Mutating a nanobody against a cyanobacterial nucleotidyltransferase domain protein

The target was a nucleotidyltransferase domain-containing protein from Cyanobacteriota: MKPMPADKMQAYIETARKRQQHLQEQLRQRQTQGIELAKVAARILRETFGVSRVVLFGSILDAAAFHENSDLDIAVWDLPPADYIEAVARLLELSEFSIDLVPAELASPHVQAAIEQGMPL

The starting nanobody, numbered sequentially along its chain, was: QVQLVESGGGLVQAGGSLRLSCAASGNIYNFIGTGWYRQTPGSQRELVATILRDAGTGAGNTNYVDSVKGRFTISGDNAKNTVYLQMSSLKPEDTAVYYCNLLTRDGPTGKQRLYWGQGTQVTVSS

Modelled complex:
């Protein structure tokens, strides 16, 4: 086994660093796009479905936890139960983001705690 | 992946009964909701009936459009991964393509998934 020359090893390390920086920038851009999409979703929820309050929560707000395939977690108040599935369908049509629509009144205590630390929309 | 197959549609005389079935295949880990919808040509899809799981109590809460209350009953059989729509006192106005759906949370990813069936025709003659 031949050791790799130090200058070739350094080139591999530099290429890996540049690739990781590019991926992190793409993730930040996707995170920003997700927050803007959530604002659009909040408008639809209020105007079409009569929702009174909307909160964005979950990994989209935490850069360390956010991944390329992360959901948009959206909590809503006063969504009529009969409209829930249609509201989900309407939000899923907005983009390629996966949207997790949570009726806050029905959320578990763990989820309610996450909603309390969320971003009001 | 989940697939939904509706069955039980057909031609029936006014006043008659039909039972629609919607069988789900695949792994359904976290049931959130299911429903029946109907659509006539040239109209938007209309809610007929839904069951939504209440996360706090675990109970299924049913909802119906006013025009079918007292005549239609939505129910589920968890052992068969099947939801039913029992339709009675059928009227010509109930003529439509009936679709079921299923809203779940994917176990591995935690993402909400909405699945639709292909539809089954119900035709009510006078």
């Amino acid at each position: 086994m031949k050791p790799m020359p130090a200058d070739k090893m350094q080139a591999y390390i530099e290429t890996a660093r540049k690739r990781q920086q590019h991926l992190q920038e793409q993730l930040r851009q996707r995170q920003t796009q997700g927050i803007e999409l959530a604002k659009v979703a909040a408008r639809i929820l209020r105007e079409t479905f009569g929702v009174s309050r909307v909160v964005l929560f979950g990994s989209i707000l935490d850069a360390a936890a956010f991944h390329e395939n992360s959901d948009l977690d959206i909590a809503v108040w006063d969504l009529p139960p009969a409209d829930y599935i249609e509201a989900v369908a309407r939000l899923l049509e907005l983009s390629e983001f996966s949207i997790d629509l949570v009726p806050a009144e029905l959320a578990s205590p763990h989820v309610q705690a996450a909603i309390e630390q969320g971003m009001p929309l | 992946q989940v697939q939904l197959v509706e069955s039980g549609g057909g031609l029936v005389q006014a006043g008659g009964s039909l039972r629609l079935s919607c069988a789900a295949s695949g792994n359904i880990y976290n049931f959130i909701g299911t429903g029946w919808y109907r659509q006539t040509p040239g109209s938007q899809r209309e809610l007929v009936a839904t069951i939504l799981r209440d996360a706090g109590t675990g109970a299924g809460n049913t909802n119906y459009v006013d025009s079918v209350k007292g005549r239609f009953t939505i129910s589920g059989d968890n052992a068969k991964n099947t939801v039913y729509l029992q339709m009675s006192s059928l009227k010509p106005e109930d003529t439509a393509v009936y679709y079921c759906n299923l809203l779940t949370r994917d176990g591995p990813t935690g993402k909400q998934r909405l699945y639709w069936g292909q539809g089954t025709q119900v035709t009510v003659s006078s």

All structures and effects on binding described here were computed, and none was measured.

Round 1. The mutations G56V+P108S were predicted to improve binding over the starting design. Nanobody position 56 lay in CDR2 and position 108 in CDR3, and neither made a stable contact with the target before or after. Replacing glycine or proline changes the shapes a loop can adopt, so the effect may have been indirect, but the contacts did not explain it. This double mutant became the incumbent, the best design so far.

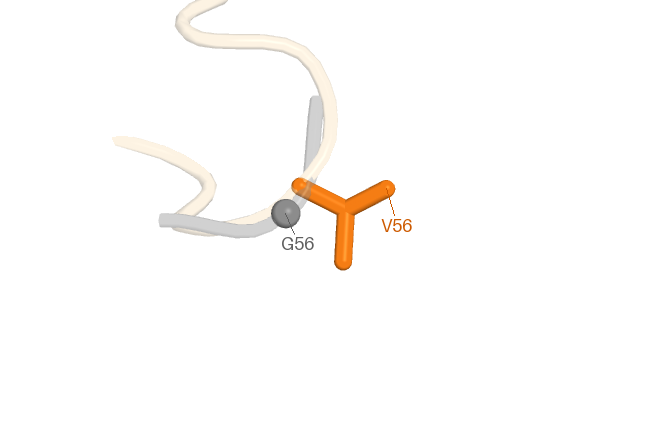
G56V, with the old binder overlaid on the new pose and no target residue near enough to draw; close-ups show old side chains in gray, new ones in orange and target residues in blue. Each close-up shows one of several predicted models, with close polar atoms joined by dashes; the discussion ignores those that don't recur across predictions.

Round 2. T34L+L52F+K111R came out far behind the incumbent in the prediction, with no reliable binding pose. In the incumbent, T34 of CDR1 grazed target I85, and L52 of CDR2 rested against target P81, Y84 and I85. K111 of CDR3 hydrogen-bonded to the backbone of target N69 and lay against target S98. The larger residues at 34 and 52 might have crowded the hydrophobic surface around I85, but no single mutation could be blamed.

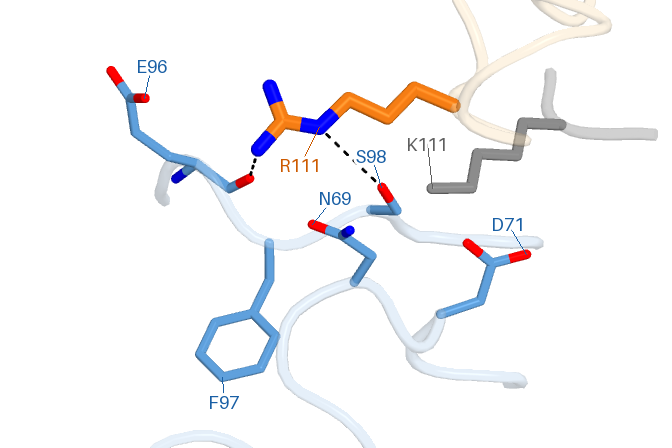
K111R, with target residues N69, D71, E96, F97 and S98.

Round 3. K111R alone was predicted to be neutral, and the incumbent stayed. Arginine kept the hydrogen bond to the target's N69 backbone and traded contact with S98 for packing and a salt bridge with target D71. A salt bridge in an exposed loop competes with water, which may be why it earned nothing. The previous round's loss therefore probably involved T34L, L52F or both.

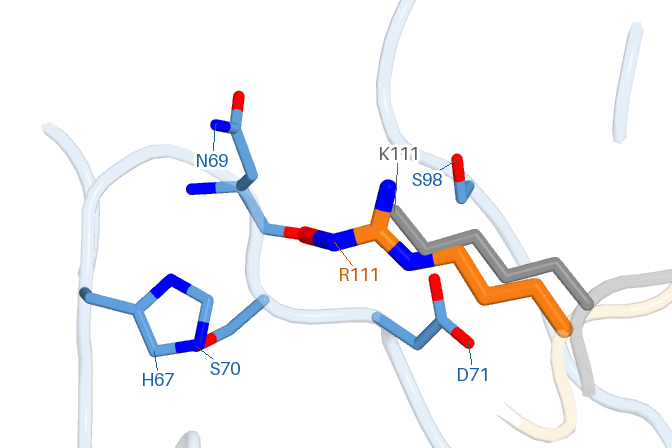
K111R, with target residues H67, N69, S70, D71 and S98.

Round 4. For I32G+L52F+Q112E, the predicted effect was strongly negative, and no dependable pose emerged. Nanobody I32, in CDR1, had brushed target Y84, while Q112, in CDR3, had hydrogen-bonded to Y84 and to the backbone of target L101. Glutamate cannot donate a hydrogen bond as glutamine does, and it would bring a negative charge near target D100. That was one plausible cause, but the lost side chain at 32 and the ring at 52 were candidates too.

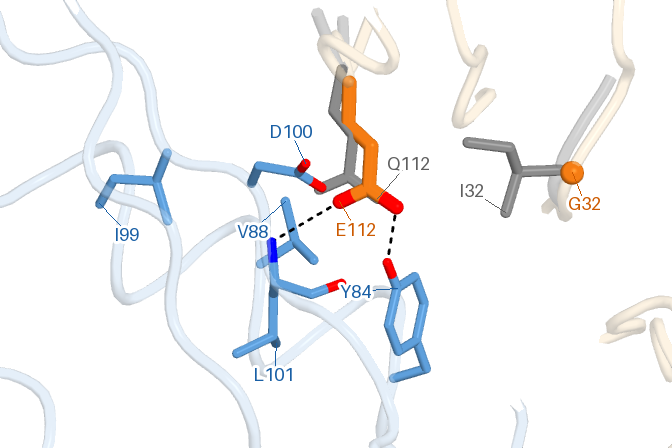
Q112E and I32G, with target residues Y84, V88, I99, D100 and L101.

Round 5. G33L was predicted to be highly deleterious, leaving the nanobody without a well-defined pose. The glycine, in CDR1, had only just reached target I85. A leucine might seem a natural partner for that isoleucine, but there may have been no room for a side chain, or the loop may have needed glycine's backbone freedom.

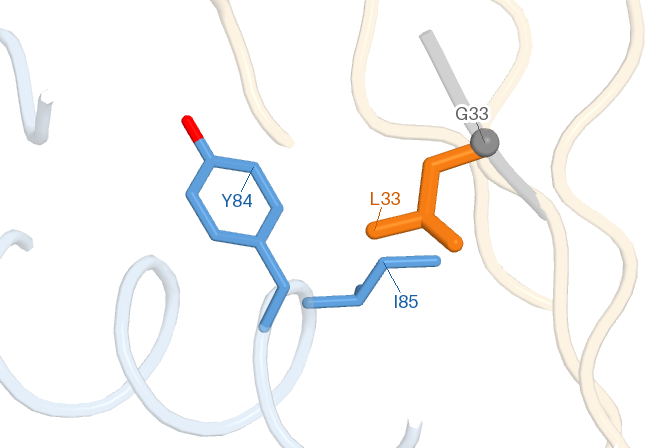
G33L, overlaid on the earlier design's pose, with target residues Y84 and I85.

Round 6. L52F+L103M was predicted to impair binding severely. Nanobody F52 still met target P81 and Y84 but no longer reached I85. In CDR3, M103 kept the leucine's contacts with target Y84 and V88 and added I85. Elsewhere, nanobody R45 gained a salt bridge with target E93, V56 met target L106, and Q112 hydrogen-bonded to target D100. These additions did not account for the loss; a poorer fit at either mutated position might have.

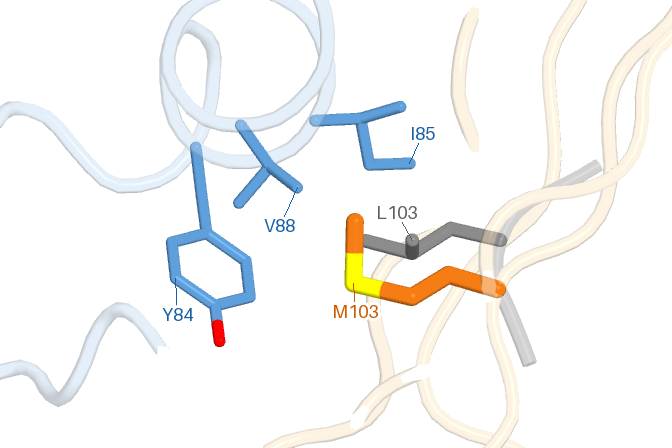
L103M, with target residues Y84, I85 and V88.

Round 7. I51L came out behind in the prediction. This CDR2 position had no lasting contact with the target as either isoleucine or leucine, so the contacts offered no explanation. Moving the side chain's branch point may have disturbed the nanobody's own packing next to L52.

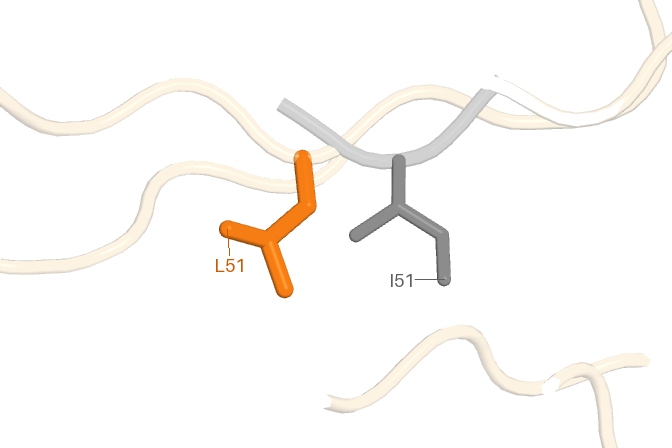
I51L, with no target residue close enough to be drawn.

Round 8. The predicted effect of L103R+L114V was heavily negative, and the complex could not be placed with confidence. Both CDR3 leucines had covered the same target helix, L103 at Y84 and V88, and L114 at A89. Arginine would put a charge on this nonpolar surface, and valine would shorten the reach toward A89. Either could have mattered.

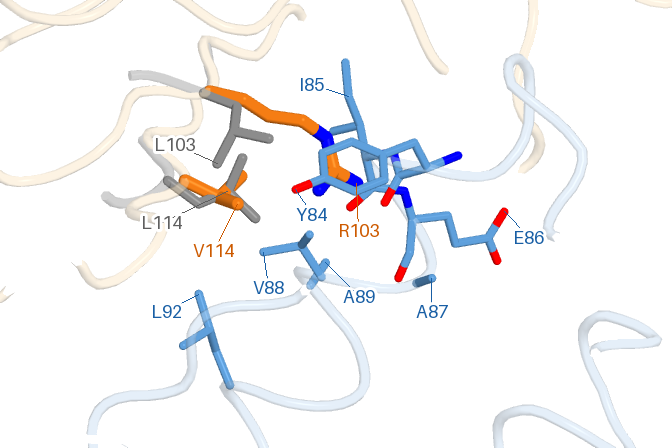
L103R and L114V, overlaid on the earlier design's pose, with target residues Y84, I85, V88, A89 and L92.

Round 9. L103Y fell far behind the incumbent in the prediction. The tyrosine still lay against target Y84 and V88 and added a hydrogen bond to the backbone of target I99, while nanobody V56 picked up target S108. However, nanobody R105 lost its salt bridge with target D100, and Q112 lost its hydrogen bond to Y84. The ring apparently fitted less well than leucine and unsettled its CDR3 neighbors.

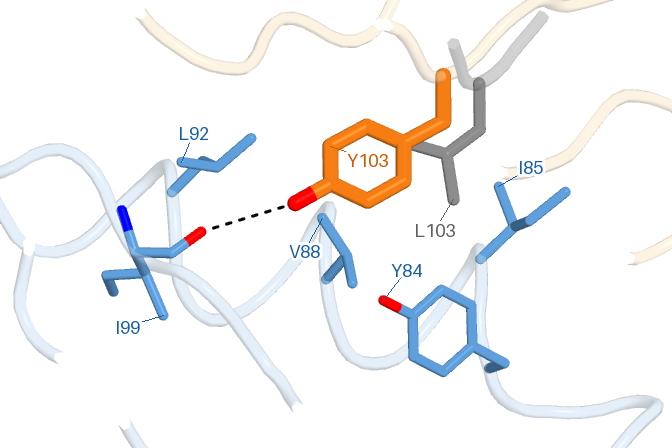
L103Y, with target residues Y84, I85, V88, L92 and I99.

Round 10. G33W+R105N was predicted to be very deleterious and yielded no trustworthy pose. Tryptophan put the largest side chain where nanobody G33 had skimmed target I85. Asparagine, being short and uncharged, could not replace the salt bridge from nanobody R105 to target D100. After round 5, the mutation at 33 seemed a sufficient cause, so the value of that salt bridge remained uncertain.

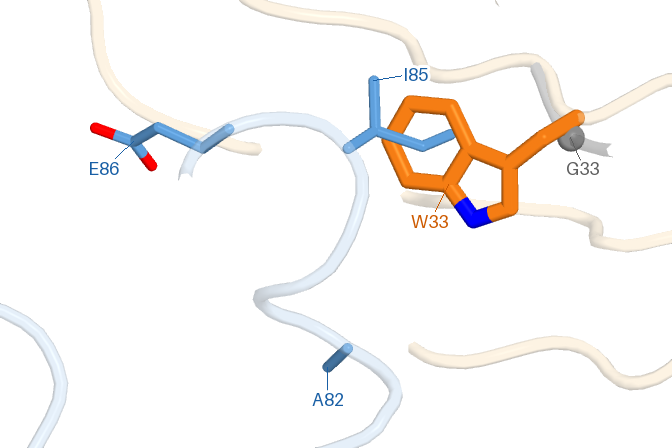
G33W, overlaid on the earlier design's pose, with target residues A82, I85 and E86.

Round 11. With G33K+N101D+G110D, binding was predicted to be greatly impaired, and the pose was again unresolved. Nanobody G33 and the CDR3 residue N101 had each made glancing contact with target I85, whereas G110, also in CDR3, had no persistent partner. Charges beside a hydrophobic residue are costly to bury, and position 33 had once more acquired a side chain. The separate effects could not be told apart.

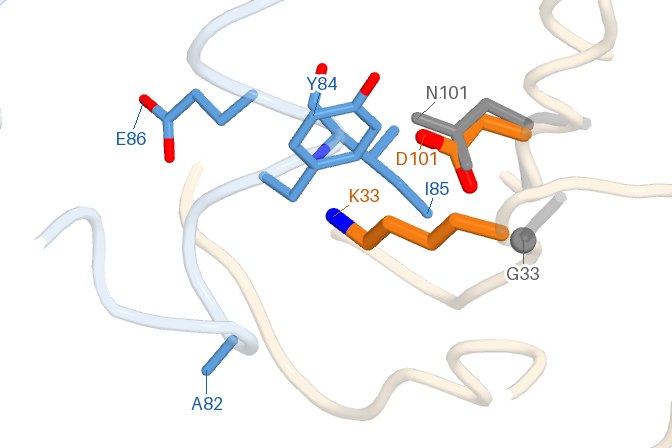
G33K and N101D, overlaid on the earlier design's pose, with target residues A82, Y84, I85 and E86.

Round 12. Q112L was predicted to be beneficial. The glutamine's hydrogen bonds to target Y84 and the L101 backbone disappeared, and the leucine settled against target V88 instead. Polar groups must shed water to bond with each other, so their net contribution can be small. Extending the nonpolar cover beside nanobody L103 was apparently worth more. Q112L joined G56V+P108S in the new incumbent.

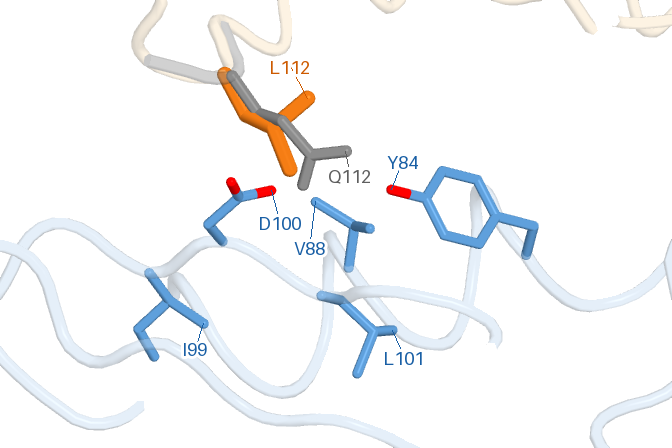
Q112L, with target residues Y84, V88, I99, D100 and L101.

Round 13. V56G+K111S was neutral in the prediction and was not adopted. Nanobody position 56, back to glycine, still had no regular target partner. In the new incumbent, K111 bonded to the target's N69 backbone, lay against D71 and S98, and formed a salt bridge with D71. Serine kept only a hydrogen bond to D71. Unless the mutations offset each other, neither the valine nor this positive charge contributed much.

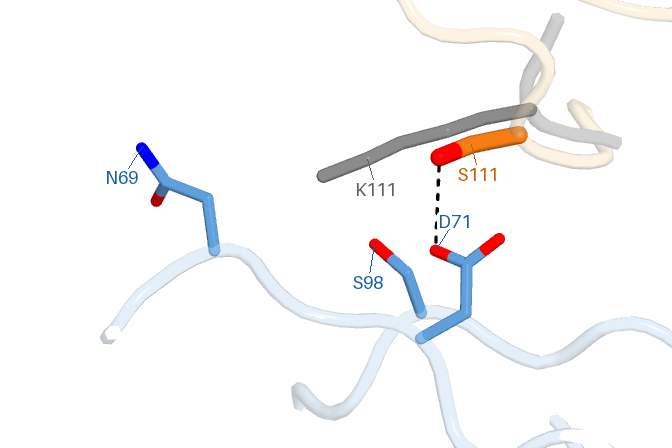
K111S, with target residues N69, D71 and S98.

Round 14. G33L+L103V had a large negative predicted effect, with no convincing pose. Nanobody L103 now spanned target Y84, I85 and V88, and a shorter valine might have left a gap there. But G33L, at the edge of target I85, had already done comparable damage alone, so this round said little about valine.

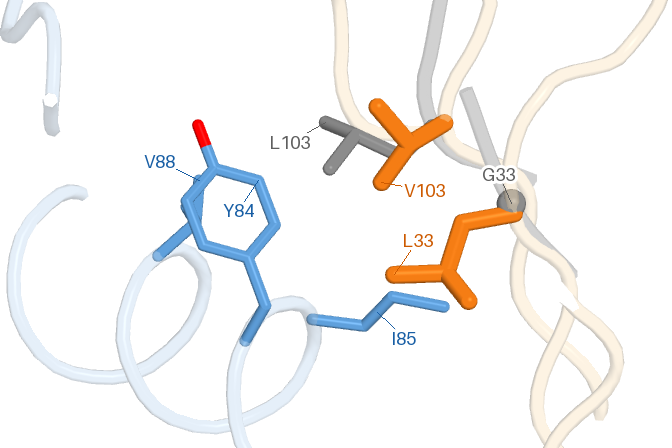
L103V and G33L, overlaid on the earlier design's pose, with target residues Y84, I85 and V88.

Round 15. L103I alone was predicted to impair binding sharply. Isoleucine met the same target residues as leucine, Y84, I85 and V88, and nanobody T50 gained contact with I85, so the contacts did not reveal the cause. The two side chains are equal in size but branch at different carbons. Together with the tyrosine result, this suggested that the site depended on leucine's particular shape.

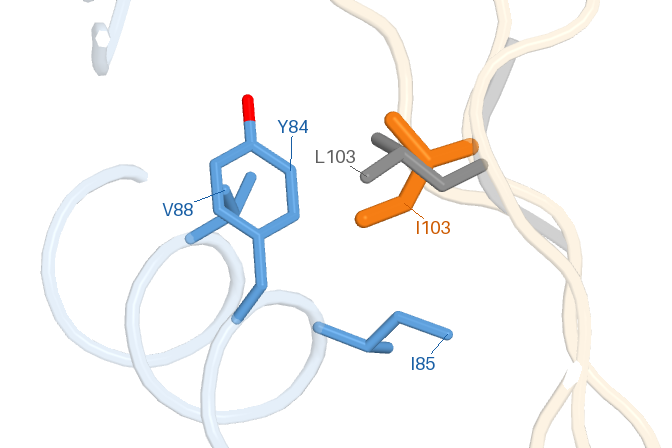
L103I, with target residues Y84, I85 and V88.

Round 16. G35K was predicted to be deleterious. The CDR1 glycine had made only marginal contact with target I85, whereas the lysine lay against target E93 and formed a salt bridge with it, with the nanobody in a different pose. The long side chain may not have fitted the original arrangement, and the new charge pair evidently did not make up for the shift.

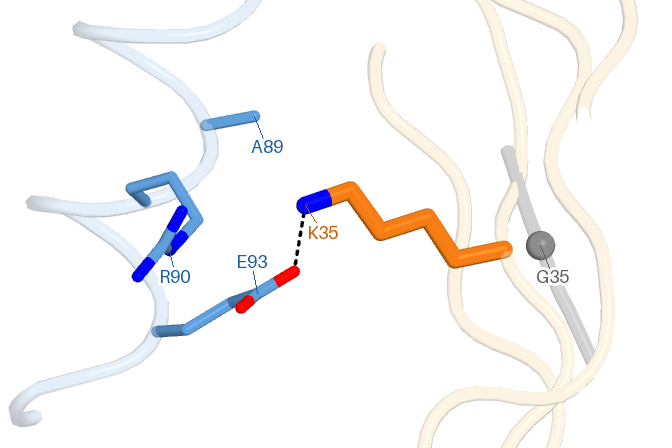
G35K, with the old binder overlaid on the new pose, alongside target residues A89, R90 and E93.

Round 17. I32N+L114I came out behind the incumbent in the prediction. Nanobody I32 had by now packed against target Y84, and asparagine gave up that contact. I114 reached target I85, V88 and L92 in addition to the leucine's partner, A89. Meanwhile, nanobody L112 lost V88, and K111 lost its bond to the target's N69 backbone. The isoleucine may have displaced its neighbors, though the loss at position 32 could equally have been responsible.

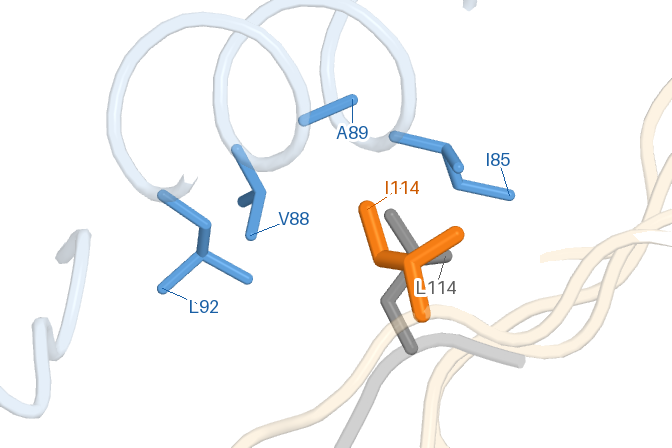
L114I, with target residues I85, V88, A89 and L92.

Round 18. For L52I+K111R+R113Q, the predicted effect was positive. Nanobody I52 kept target I85 and exchanged P81 for A82. R111 retained the bond to the target's N69 backbone, the salt bridge with D71 and the packing on S98, and it added a hydrogen bond to S98. CDR3 position 113 made no sustained target contact as either residue. K111R had been neutral in an earlier background, which hinted at a role for the other mutations, but none was isolated here. All were carried forward.

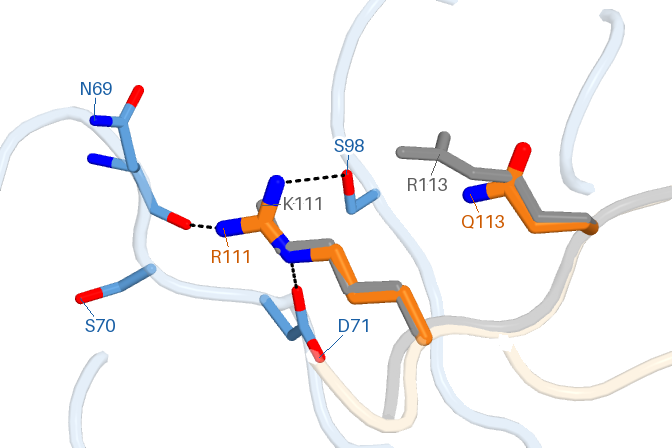
K111R and R113Q, with target residues N69, S70, D71 and S98.

That incumbent, carrying L52I+G56V+P108S+K111R+Q112L+R113Q, was the best design overall. It came out far ahead of the start in the prediction, and its interface was modelled with confidence.

Its sequence was: QVQLVESGGGLVQAGGSLRLSCAASGNIYNFIGTGWYRQTPGSQRELVATIIRDAVTGAGNTNYVDSVKGRFTISGDNAKNTVYLQMSSLKPEDTAVYYCNLLTRDGSTGRLQLYWGQGTQVTVSS

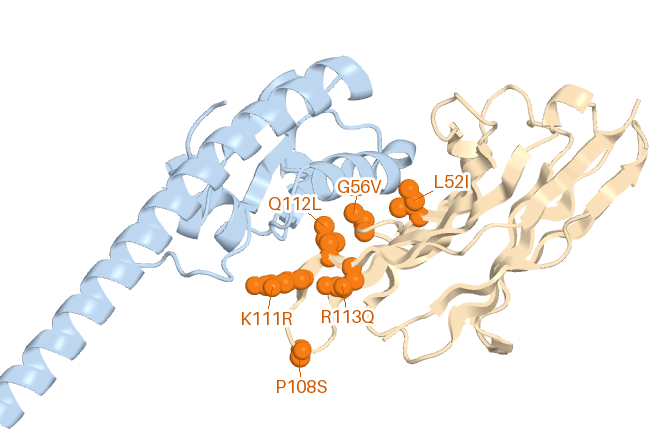
The final complex, with the target in pale blue, the nanobody in pale orange and side chains that differ from the start as orange spheres.

What the predictions favored, above all, was closely fitted aliphatic cover for the target's helical surface from A82 to A89. Nanobody L103 sat at its center, on Y84, I85 and V88, and every design that replaced it fell far behind, including those with isoleucine or tyrosine as the only change. Around it, nanobody I32 met Y84, I52 met A82 and I85, L112 met V88, and L114 met A89, with framework N63 also resting on A82. Leucine in place of glutamine at 112 was the only predicted gain traceable to a single mutation.

Positive side chains lined the rim, pairing nanobody R105 with target D100, R111 with D71, and framework R45 with E93 rather than its starting partner, E86. Their individual worth was less certain, and position 111 appeared to accept lysine, arginine or serine.

The predictions favored keeping glycine at nanobody positions 33 and 35 and isoleucine at 51. They also argued against phenylalanine at 52 and new charges on the hydrophobic patch, although those were mostly or only seen alongside other mutations. Extra hydrogen bonds and salt bridges did not rescue designs that appeared to disturb the fit on this helix.